Student: Which surface does this minibinder cover on its target, a YrdC-like domain-containing protein from Bdellovibrionota?

The target: MIEYVVAQSPDDRVLKKASETLKDGGLVCYPTDTNWIIVCDPFNKKGLEKLYRVKNEGPLKHYSLICDTISHAGEVAYIHDSAFKMIRKKVPGHYTFIFEAKKKITRAVQANKSDKEVGVRFCPDSITQNLIEIHGDVLLSTNITADLLGLELGETFYSYQIEETFRGPLDMIIDPGEYEFVGESTIVDLSVEGEVEVIREGAGPWP

The starting binder: MSKLEEFKEELLRIVDSQDSLTEAAKKRGKERIREAFENTPGLESLTNEEILEVLAEEGQAKYLPPKDYN

Computed backbone of the complex, before any changes:
């Protein structure tokens, strides 16, 4: 089901419905700053199993957590003091930070032994900001690429194509209409204390 | 060249081919993959998928596709 919103001020009724869907083990799809994503509540086993079935990728797949604050991210990932100091003024922002995952999240997402590392995003778009505030806990996300829809990589796609492809597993799609992405996030590996590795230079300036 | 060596060389080429990675990440990723192949006993008895699982457990997934940290 497609629910339409205004990107900059999404209707709270739609976002409350999305949060209820997530808590019931459903999948919600919407566009962030960087791409269309599918999210679940990682602490609902039904939703987690549905998310893993959407993309049948091998052992290299790392899902990203969407968090509202560094403090809340610290409940699911190890964030060393040096990492906190580097990122505190950059969140929210167009970044994916790689941290070592805590047992709370690895036990929840036990689909892959490689889950020792987790990507964490503090997405700055209004849909994410308002949704995660209403939901009140982290979300587990995976992106949608054009090839999953039977399109060429890099080809622009729309919510009706997502709905057609994922009609069975998706419970809700939030569509802001005409929308521009900033591009890929900047990926910074902060999983080792005192070390910084820039994996990808994207839309987030670094340093 | 053994099948194991062929797979290693393929992974190194894949790291190099990723335009999204920084040059420093390509260099470090290749170094870590080479070290994993040199220092991990028993890889020759594993399938390519099992080898990828070992690499992922050692933190190398970030250098290889699919690397879906949106």
């Amino acid at each position: 089901m497609i629910e339409y919103v205004v990107a900059q001020s999404p209707d709270d009724r739609v976002l409350k419905k999305a949060s209820e869907t997530l808590k019931d083990g459903g999948l919600v799809c919407y566009p962030t700053d960087t791409n269309w994503i599918i999210v679940c509540d990682p602490f609902n086993k039904k939703g987690l199993e549905k998310l893993y079935r959407v993309k049948n990728e091998g052992p290299l797949k790392h899902y990203s957590l969407i968090c509202d604050t560094i403090s809340h991210a610290g409940e699911v990932a190890y964030i060393h003091d040096s990492a906190f100091k580097m990122i505190r003024k950059k969140v929210p922002g167009h970044y994916t930070f790689i941290f070592e995952a805590k047992k709370k999240i690895t036990r929840a997402v036990q689909a892959n032994k490689s889950d020792k590392e987790v990507g964490v995003r503090f997405c700055p778009d209004s849909i994410t900001q308002n949704l995660i505030e209403i939901h009140g806990d982290v979300l587990l996300s995976t992106n949608i690429t054009a090839d999953l829809l039977g399109l060429e990589l890099g080809e622009t796609f729309y919510s009706y194509q997502i709905e057609e492809t994922f009609r069975g597993p998706l419970d809700m799609i939030i569509d802001p209409g005409e929308y521009e992405f900033v591009g890929e996030s900047t990926i910074v590996d902060l999983s080792v204390e005192g070390e910084v590795e820039v994996i990808r230079e994207g839309a987030g300036p670094w340093p | 060249m053994s099948k194991l060596e062929e797979f290693k060389e393929e992974l190194l080429r894949i790291v190099d081919s990723q335009d999204s990675l920084t040059e420093a990440a390509k260099k470090r990723g290749k170094e870590r993959i080479r070290e994993a192949f040199e220092n991990t006993p028993g890889l020759e008895s594993l399938t390519n998928e099992e080898i990828l699982e070992v690499l992922a457990e050692e933190g190398q997934a970030k250098y290889l596709p699919p690397k879906d940290y949106n």

Tutor: It covers strands and neighboring loops where hydrophobic side chains lie among charged ones. All structures and outcomes here are computed predictions, not measurements.

Student: Binder loop residue Thr22 hydrogen-bonds to the backbone of target Val198 and Ile199, while Lys62 in helix 4 forms salt bridges with target Glu117 and Asp189. Does p.Thr22Trp/p.Lys62Glu disrupt association?

Tutor: Yes, predicted association is severely disrupted, and no reliable pose emerges. Glutamate may repel the acidic pair, or tryptophan may crowd the strand.

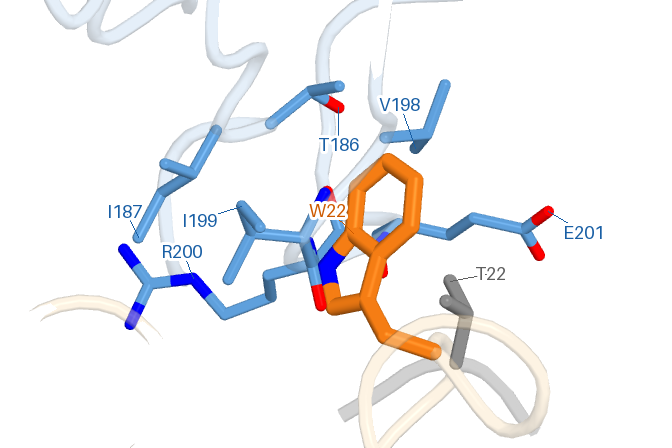
Binder p.Thr22Trp is overlaid on the earlier pose near target Val198, Ile199 and Arg200, with the old side chain gray, the new orange and target residues blue. In every panel, a dashed line is a polar contact in that particular model; the text counts only contacts that most of the models share.

Student: Ala25 in binder helix 2 rests against target Ile199, and Tyr69 in the binder's tail contacts target His62, Ile98 and Ile187. Is p.Ala25Leu/p.Tyr69Glu a poorer binder than the running best?

Tutor: Yes, it is predicted to be far poorer, with no dependable placement. Leucine may be too large, or glutamate unsuited to a partly hydrophobic site.

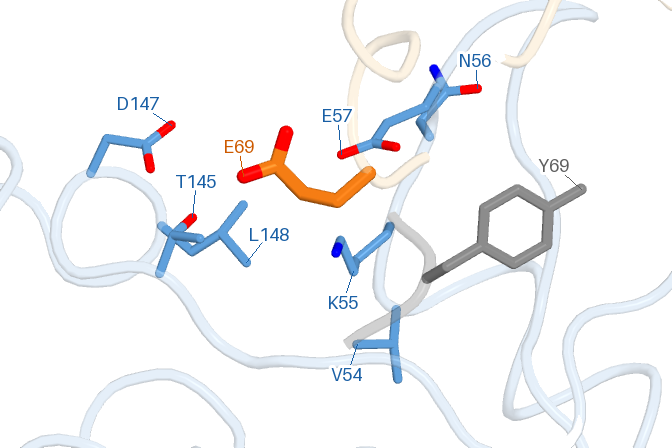
Binder p.Tyr69Glu is overlaid on the earlier pose, with target Lys55, Glu57 and Asp147.

Student: Binder tail residue Asp68 pairs with target Lys55 and Lys61. What happens to affinity with p.Asp68Glu?

Tutor: Predicted affinity holds about steady, so the starting design stays. Glutamate keeps the bridge to target Lys55 and reaches His62, but nears the target's acidic Glu57. Gains and losses may cancel.

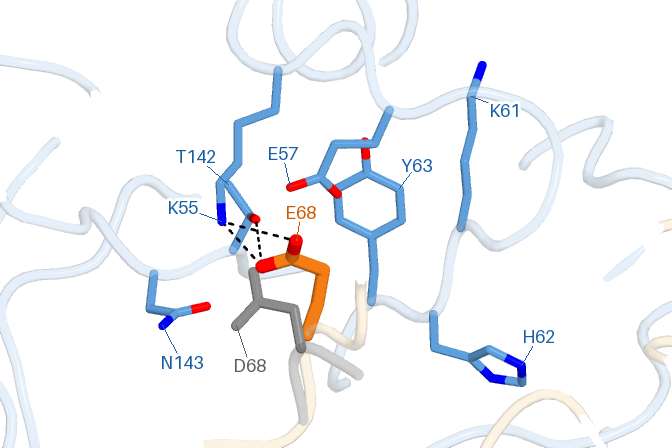
Binder p.Asp68Glu is shown with target Lys55, Glu57, Lys61 and His62.

Student: Arg28 in binder helix 2 pairs with target Glu195 and Glu197, and Glu57 in helix 3 grazes target Ser114 and Lys116. Does p.Arg28Tyr/p.Glu57Tyr/p.Tyr69Gln, which also removes the ring beside target His62, disrupt association?

Tutor: Yes, modelled association suffers greatly, leaving the pose uncertain. Losing the salt bridges or the tail's ring could be responsible.

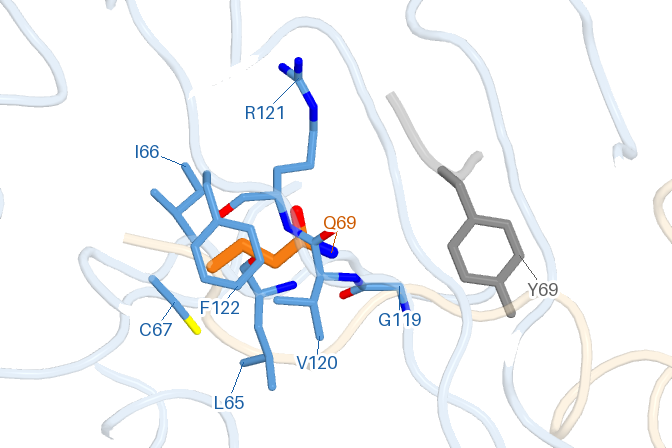
Binder p.Tyr69Gln is overlaid on the earlier pose, with target Gly119, Val120 and Arg121.

Student: Glu53 in binder helix 3 lies against target Pro59. Is p.Glu53Ala a poorer binder than the running best?

Tutor: No, it is predicted to bind better and becomes the running best. Alanine keeps that contact, and a methyl group probably suits the nonpolar proline ring better than a charged side chain does.

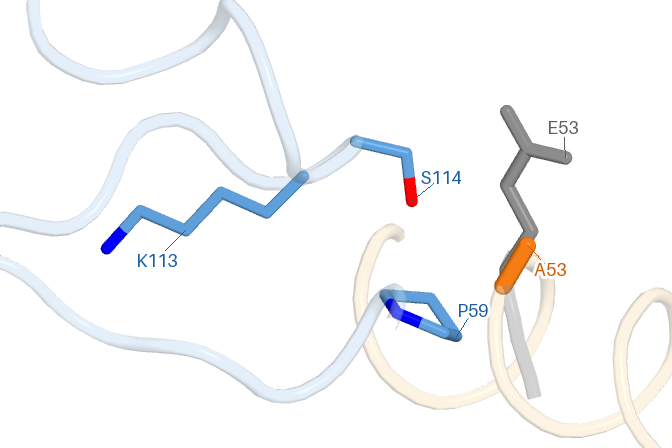
Binder p.Glu53Ala is shown with target Pro59, Lys113 and Ser114.

Student: The binder's loop residue Leu21 and helical Ala25 both touch target Ile199. What happens to affinity with p.Leu21Met/p.Ala25Lys?

Tutor: Computed affinity falls sharply, with no trustworthy pose. Both variants that enlarge binder Ala25 fare badly, suggesting limited room, though neither isolates that substitution.

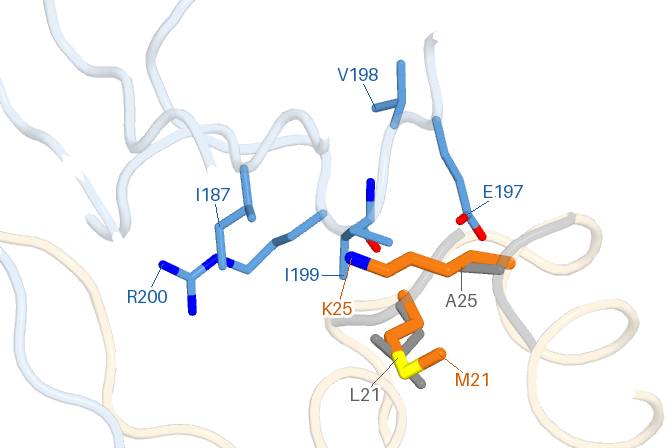
Binder p.Leu21Met/p.Ala25Lys is overlaid on the earlier pose near target Glu197, Ile199 and Arg200.

Student: In the running best, Arg28 skims target Glu197, binder Glu57 meets target Ser114, and Asp68 contacts target Lys55, His62 and Thr142. Does p.Arg28Lys/p.Glu57Ser/p.Asp68Leu disrupt association?

Tutor: No, predicted association is strongly promoted, and all three are carried forward. Lys28 bridges to target Glu195 and Glu197, Ser57 grazes target Lys116, and Leu68 settles against target Leu60, although binder Tyr69 loses some packing. Better charge pairing and the hydrophobic contact may both contribute.

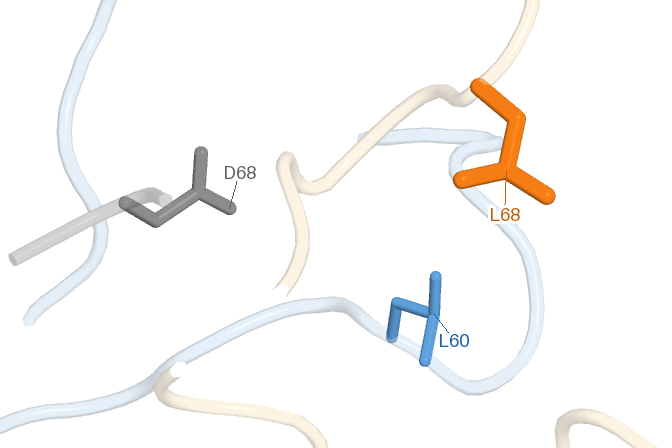
Binder p.Asp68Leu is shown beside target Leu60, with the old binder overlaid on the new pose.

Student: Binder loop residue Ser20 touches target Arg200, Ala53 meets target Pro59, and Leu68 meets target Leu60. Is p.Ser20Asp/p.Ala53Thr/p.Leu68Val a poorer binder?

Tutor: Yes, it is expected to be poorer. Asp20 pairs with target Arg200 but approaches target Glu184, Thr53 scarcely reaches the proline, and Val68 has no lasting contact. Repulsion and lost packing may outweigh the new salt bridge.

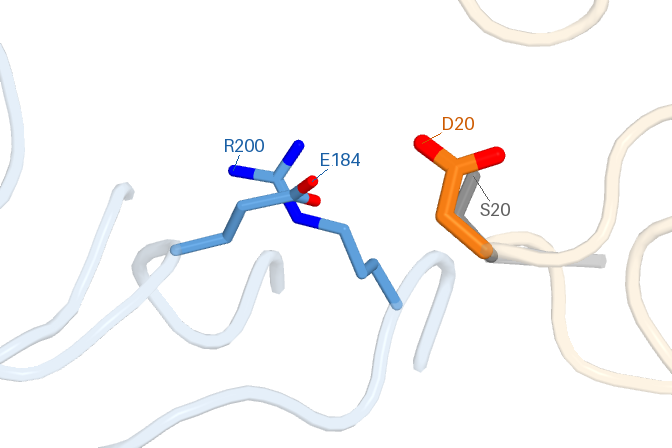
Binder p.Ser20Asp is shown with target Glu184 and Arg200.

Student: The binder's terminal Asn70 just brushes target Leu153. What happens to affinity with p.Asn70Thr?

Tutor: Modelled affinity is about unchanged, and asparagine stays. Threonine finds no steady partner, so neither residue seems to contribute much in this pose.

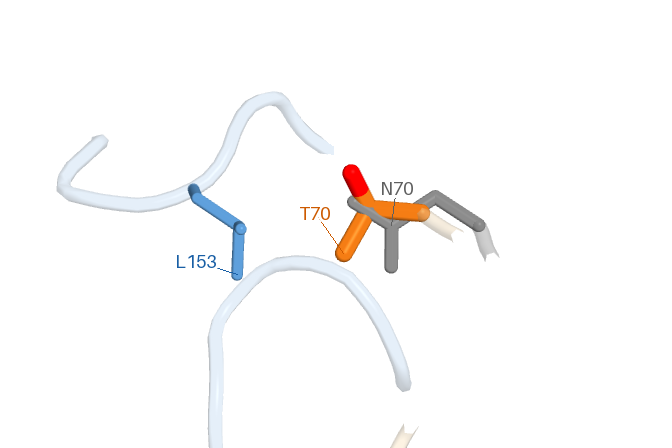
Binder p.Asn70Thr is shown with target Leu153.

Student: Binder tail residue Lys67 lightly touches target Glu57. Does p.Lys67His disrupt association?

Tutor: Yes, predicted association weakens. Histidine makes no persistent contact and is mostly neutral, so it may give up attraction to nearby target acids.

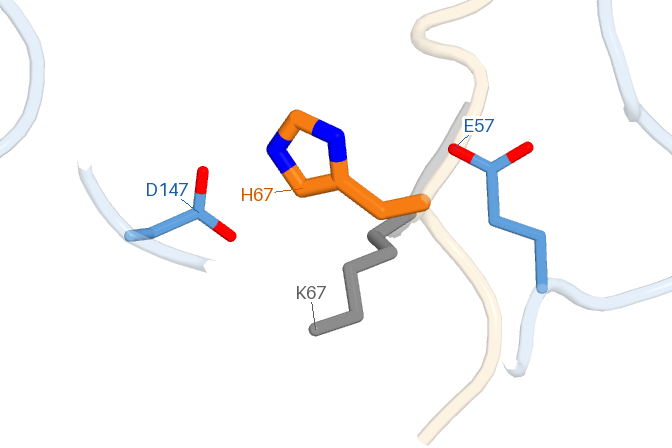
Binder p.Lys67His is shown with target Glu57 and Asp147.

Student: In the binder's tail, Pro65 grazes target Leu60, and Asn70 grazes target Leu153. Is p.Pro65Ala/p.Asn70Thr a poorer binder?

Tutor: No, it is predicted to be far better and becomes the running best. The pose shifts. Ala65 still only grazes target Leu60, but Thr70 makes backbone hydrogen bonds with target Thr34 and Ser185 and nestles against Asn35 and Asn143. Binder Pro66 and Lys67 gain backbone hydrogen bonds to target Arg200 and Asn143, respectively, while Ala53 loses its packing against target Pro59. Since threonine alone changes little, removing proline plausibly lets the tail settle differently.

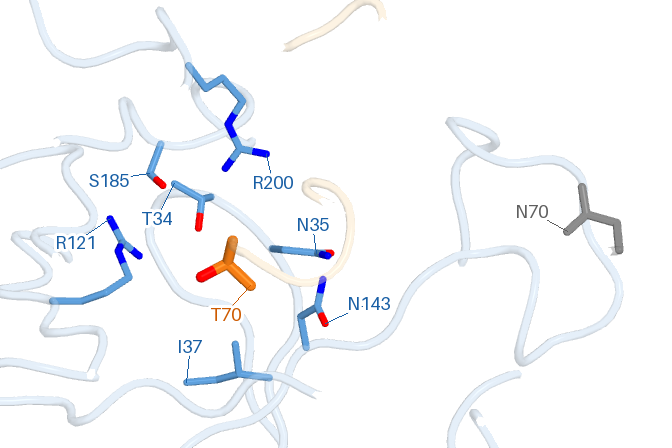
Binder p.Asn70Thr is shown with target Thr34, Asn35, Asn143 and Ser185, with the old binder overlaid on the new pose.

Student: Binder Ser57 skims target Ser114 through Lys116, Leu68 lies against target Leu60 and Lys61, and Thr70 holds those new contacts. What happens to affinity with p.Ser57Gln/p.Leu68Asp/p.Thr70Asn?

Tutor: Predicted affinity falls. Gln57 rests on target Ser114, Asp68 loses target Leu60, and Asn70 keeps the backbone bonds but loses target Asn35. Reduced tail packing is a plausible cause.

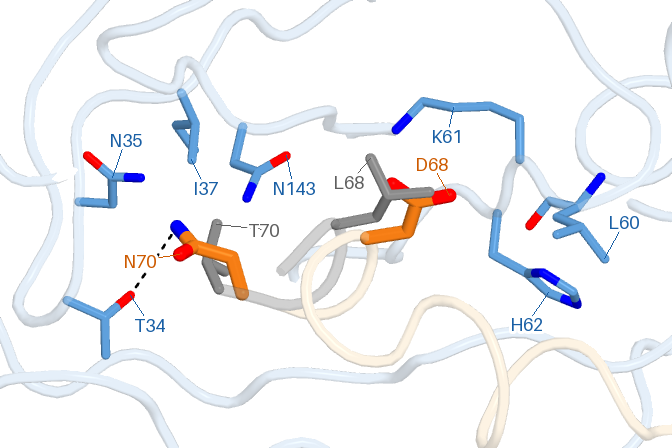
Binder p.Leu68Asp/p.Thr70Asn is shown with target Asn35, Leu60, Lys61 and Asn143.

Student: Binder Lys62 lies along target Ile98 and Ile199 and pairs with Glu117 and Asp189. Does p.Lys62Ile disrupt association?

Tutor: Yes, computed association weakens. Isoleucine keeps both hydrophobic contacts and adds target Ile187, but forfeits the salt bridges. The site apparently favors a positive tip as well as a nonpolar stem.

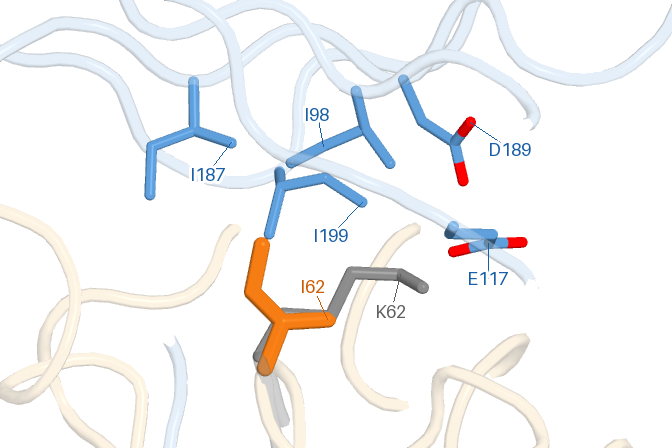
Binder p.Lys62Ile is shown with target Ile98, Glu117, Ile187, Asp189 and Ile199.

Student: Binder Arg32 in helix 2 and Gly59 in a loop barely reach target Glu117, while Leu64 in helix 4 meets target Leu60. Is p.Arg32Asn/p.Gly59Tyr/p.Leu64Trp a poorer binder?

Tutor: Yes, far poorer by prediction. Asn32 has no stable contact, Tyr59 leans on target Glu117, and Trp64 retains target Leu60. Binder Lys28 and Leu68 lose some packing while other residues gain it, so the contacts do not readily explain so large a drop.

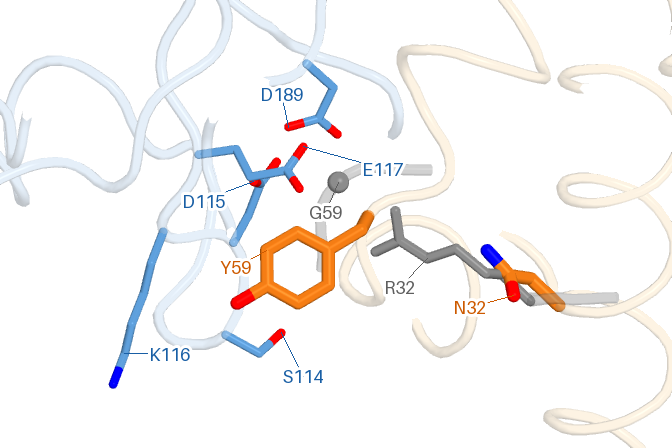
Binder p.Arg32Asn/p.Gly59Tyr is shown with target Lys116, Glu117 and Asp189.

Student: Binder Leu21 touches target Ile199, Lys62 bridges target Glu117 and Asp189, and Leu68 meets target Leu60 and Lys61. What happens to affinity with p.Leu21Phe/p.Lys62Arg/p.Leu68Phe?

Tutor: Expected affinity falls steeply. Arginine preserves the bridges and both phenylalanines touch more of the target, so the contacts leave this unexplained. The extra bulk may introduce strain.

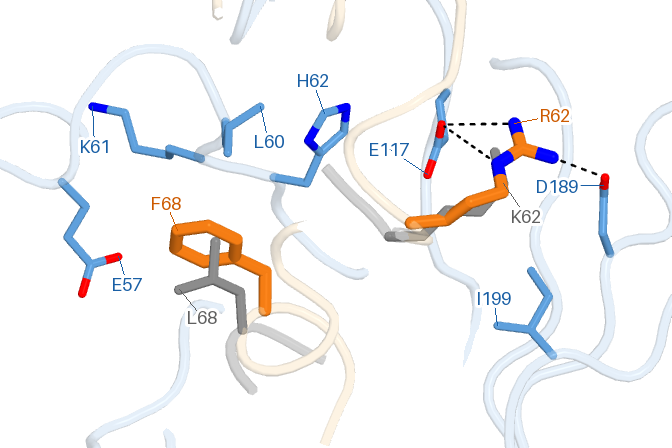
Binder p.Lys62Arg/p.Leu68Phe is shown with target Leu60, Lys61, Glu117 and Asp189.

Student: Which design is best overall?

Tutor: The one carrying p.Arg28Lys/p.Glu53Ala/p.Glu57Ser/p.Pro65Ala/p.Asp68Leu/p.Asn70Thr, which has a confidently modelled interface and is predicted to bind far better than the start.

Its sequence: MSKLEEFKEELLRIVDSQDSLTEAAKKKGKERIREAFENTPGLESLTNEEILAVLASEGQAKYLAPKLYT

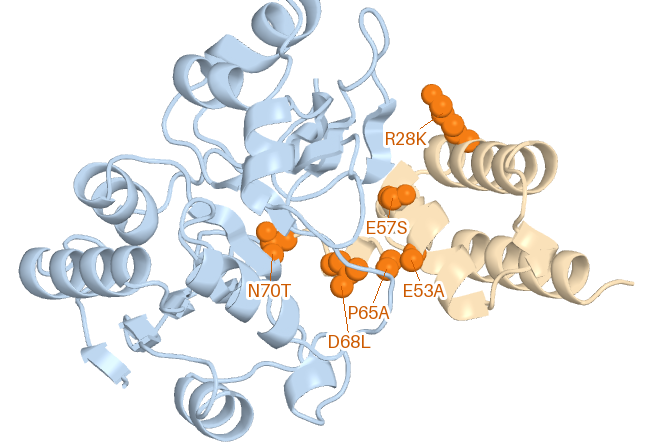
The final complex shows the target in pale blue and the binder in pale orange, with side chains that differ from the start as orange spheres.

Student: What does this target want from a binder?

Tutor: The predictions favor lysine at binder position 62, facing target Glu117 and Asp189, and probably at 28, facing target Glu195 and Glu197. Around target Ile199, they favor keeping the binder's Leu21, backbone-bonded Thr22, small Ala25 and aromatic Tyr63. Binder leucines 52, 64 and 68 cover target Leu60, and alanine is preferred to glutamate at 53. The favored tail combines Ala65 with Thr70, a positive Lys67 and an aromatic Tyr69.

They disfavor removing the positive charge at binder position 62 or 67. Less certainly, because these substitutions come in groups, they disfavor replacing Tyr69 or Leu68 and adding bulk at 21, 22, 25, 59 or 64. Touching more of the target does not by itself improve predicted binding.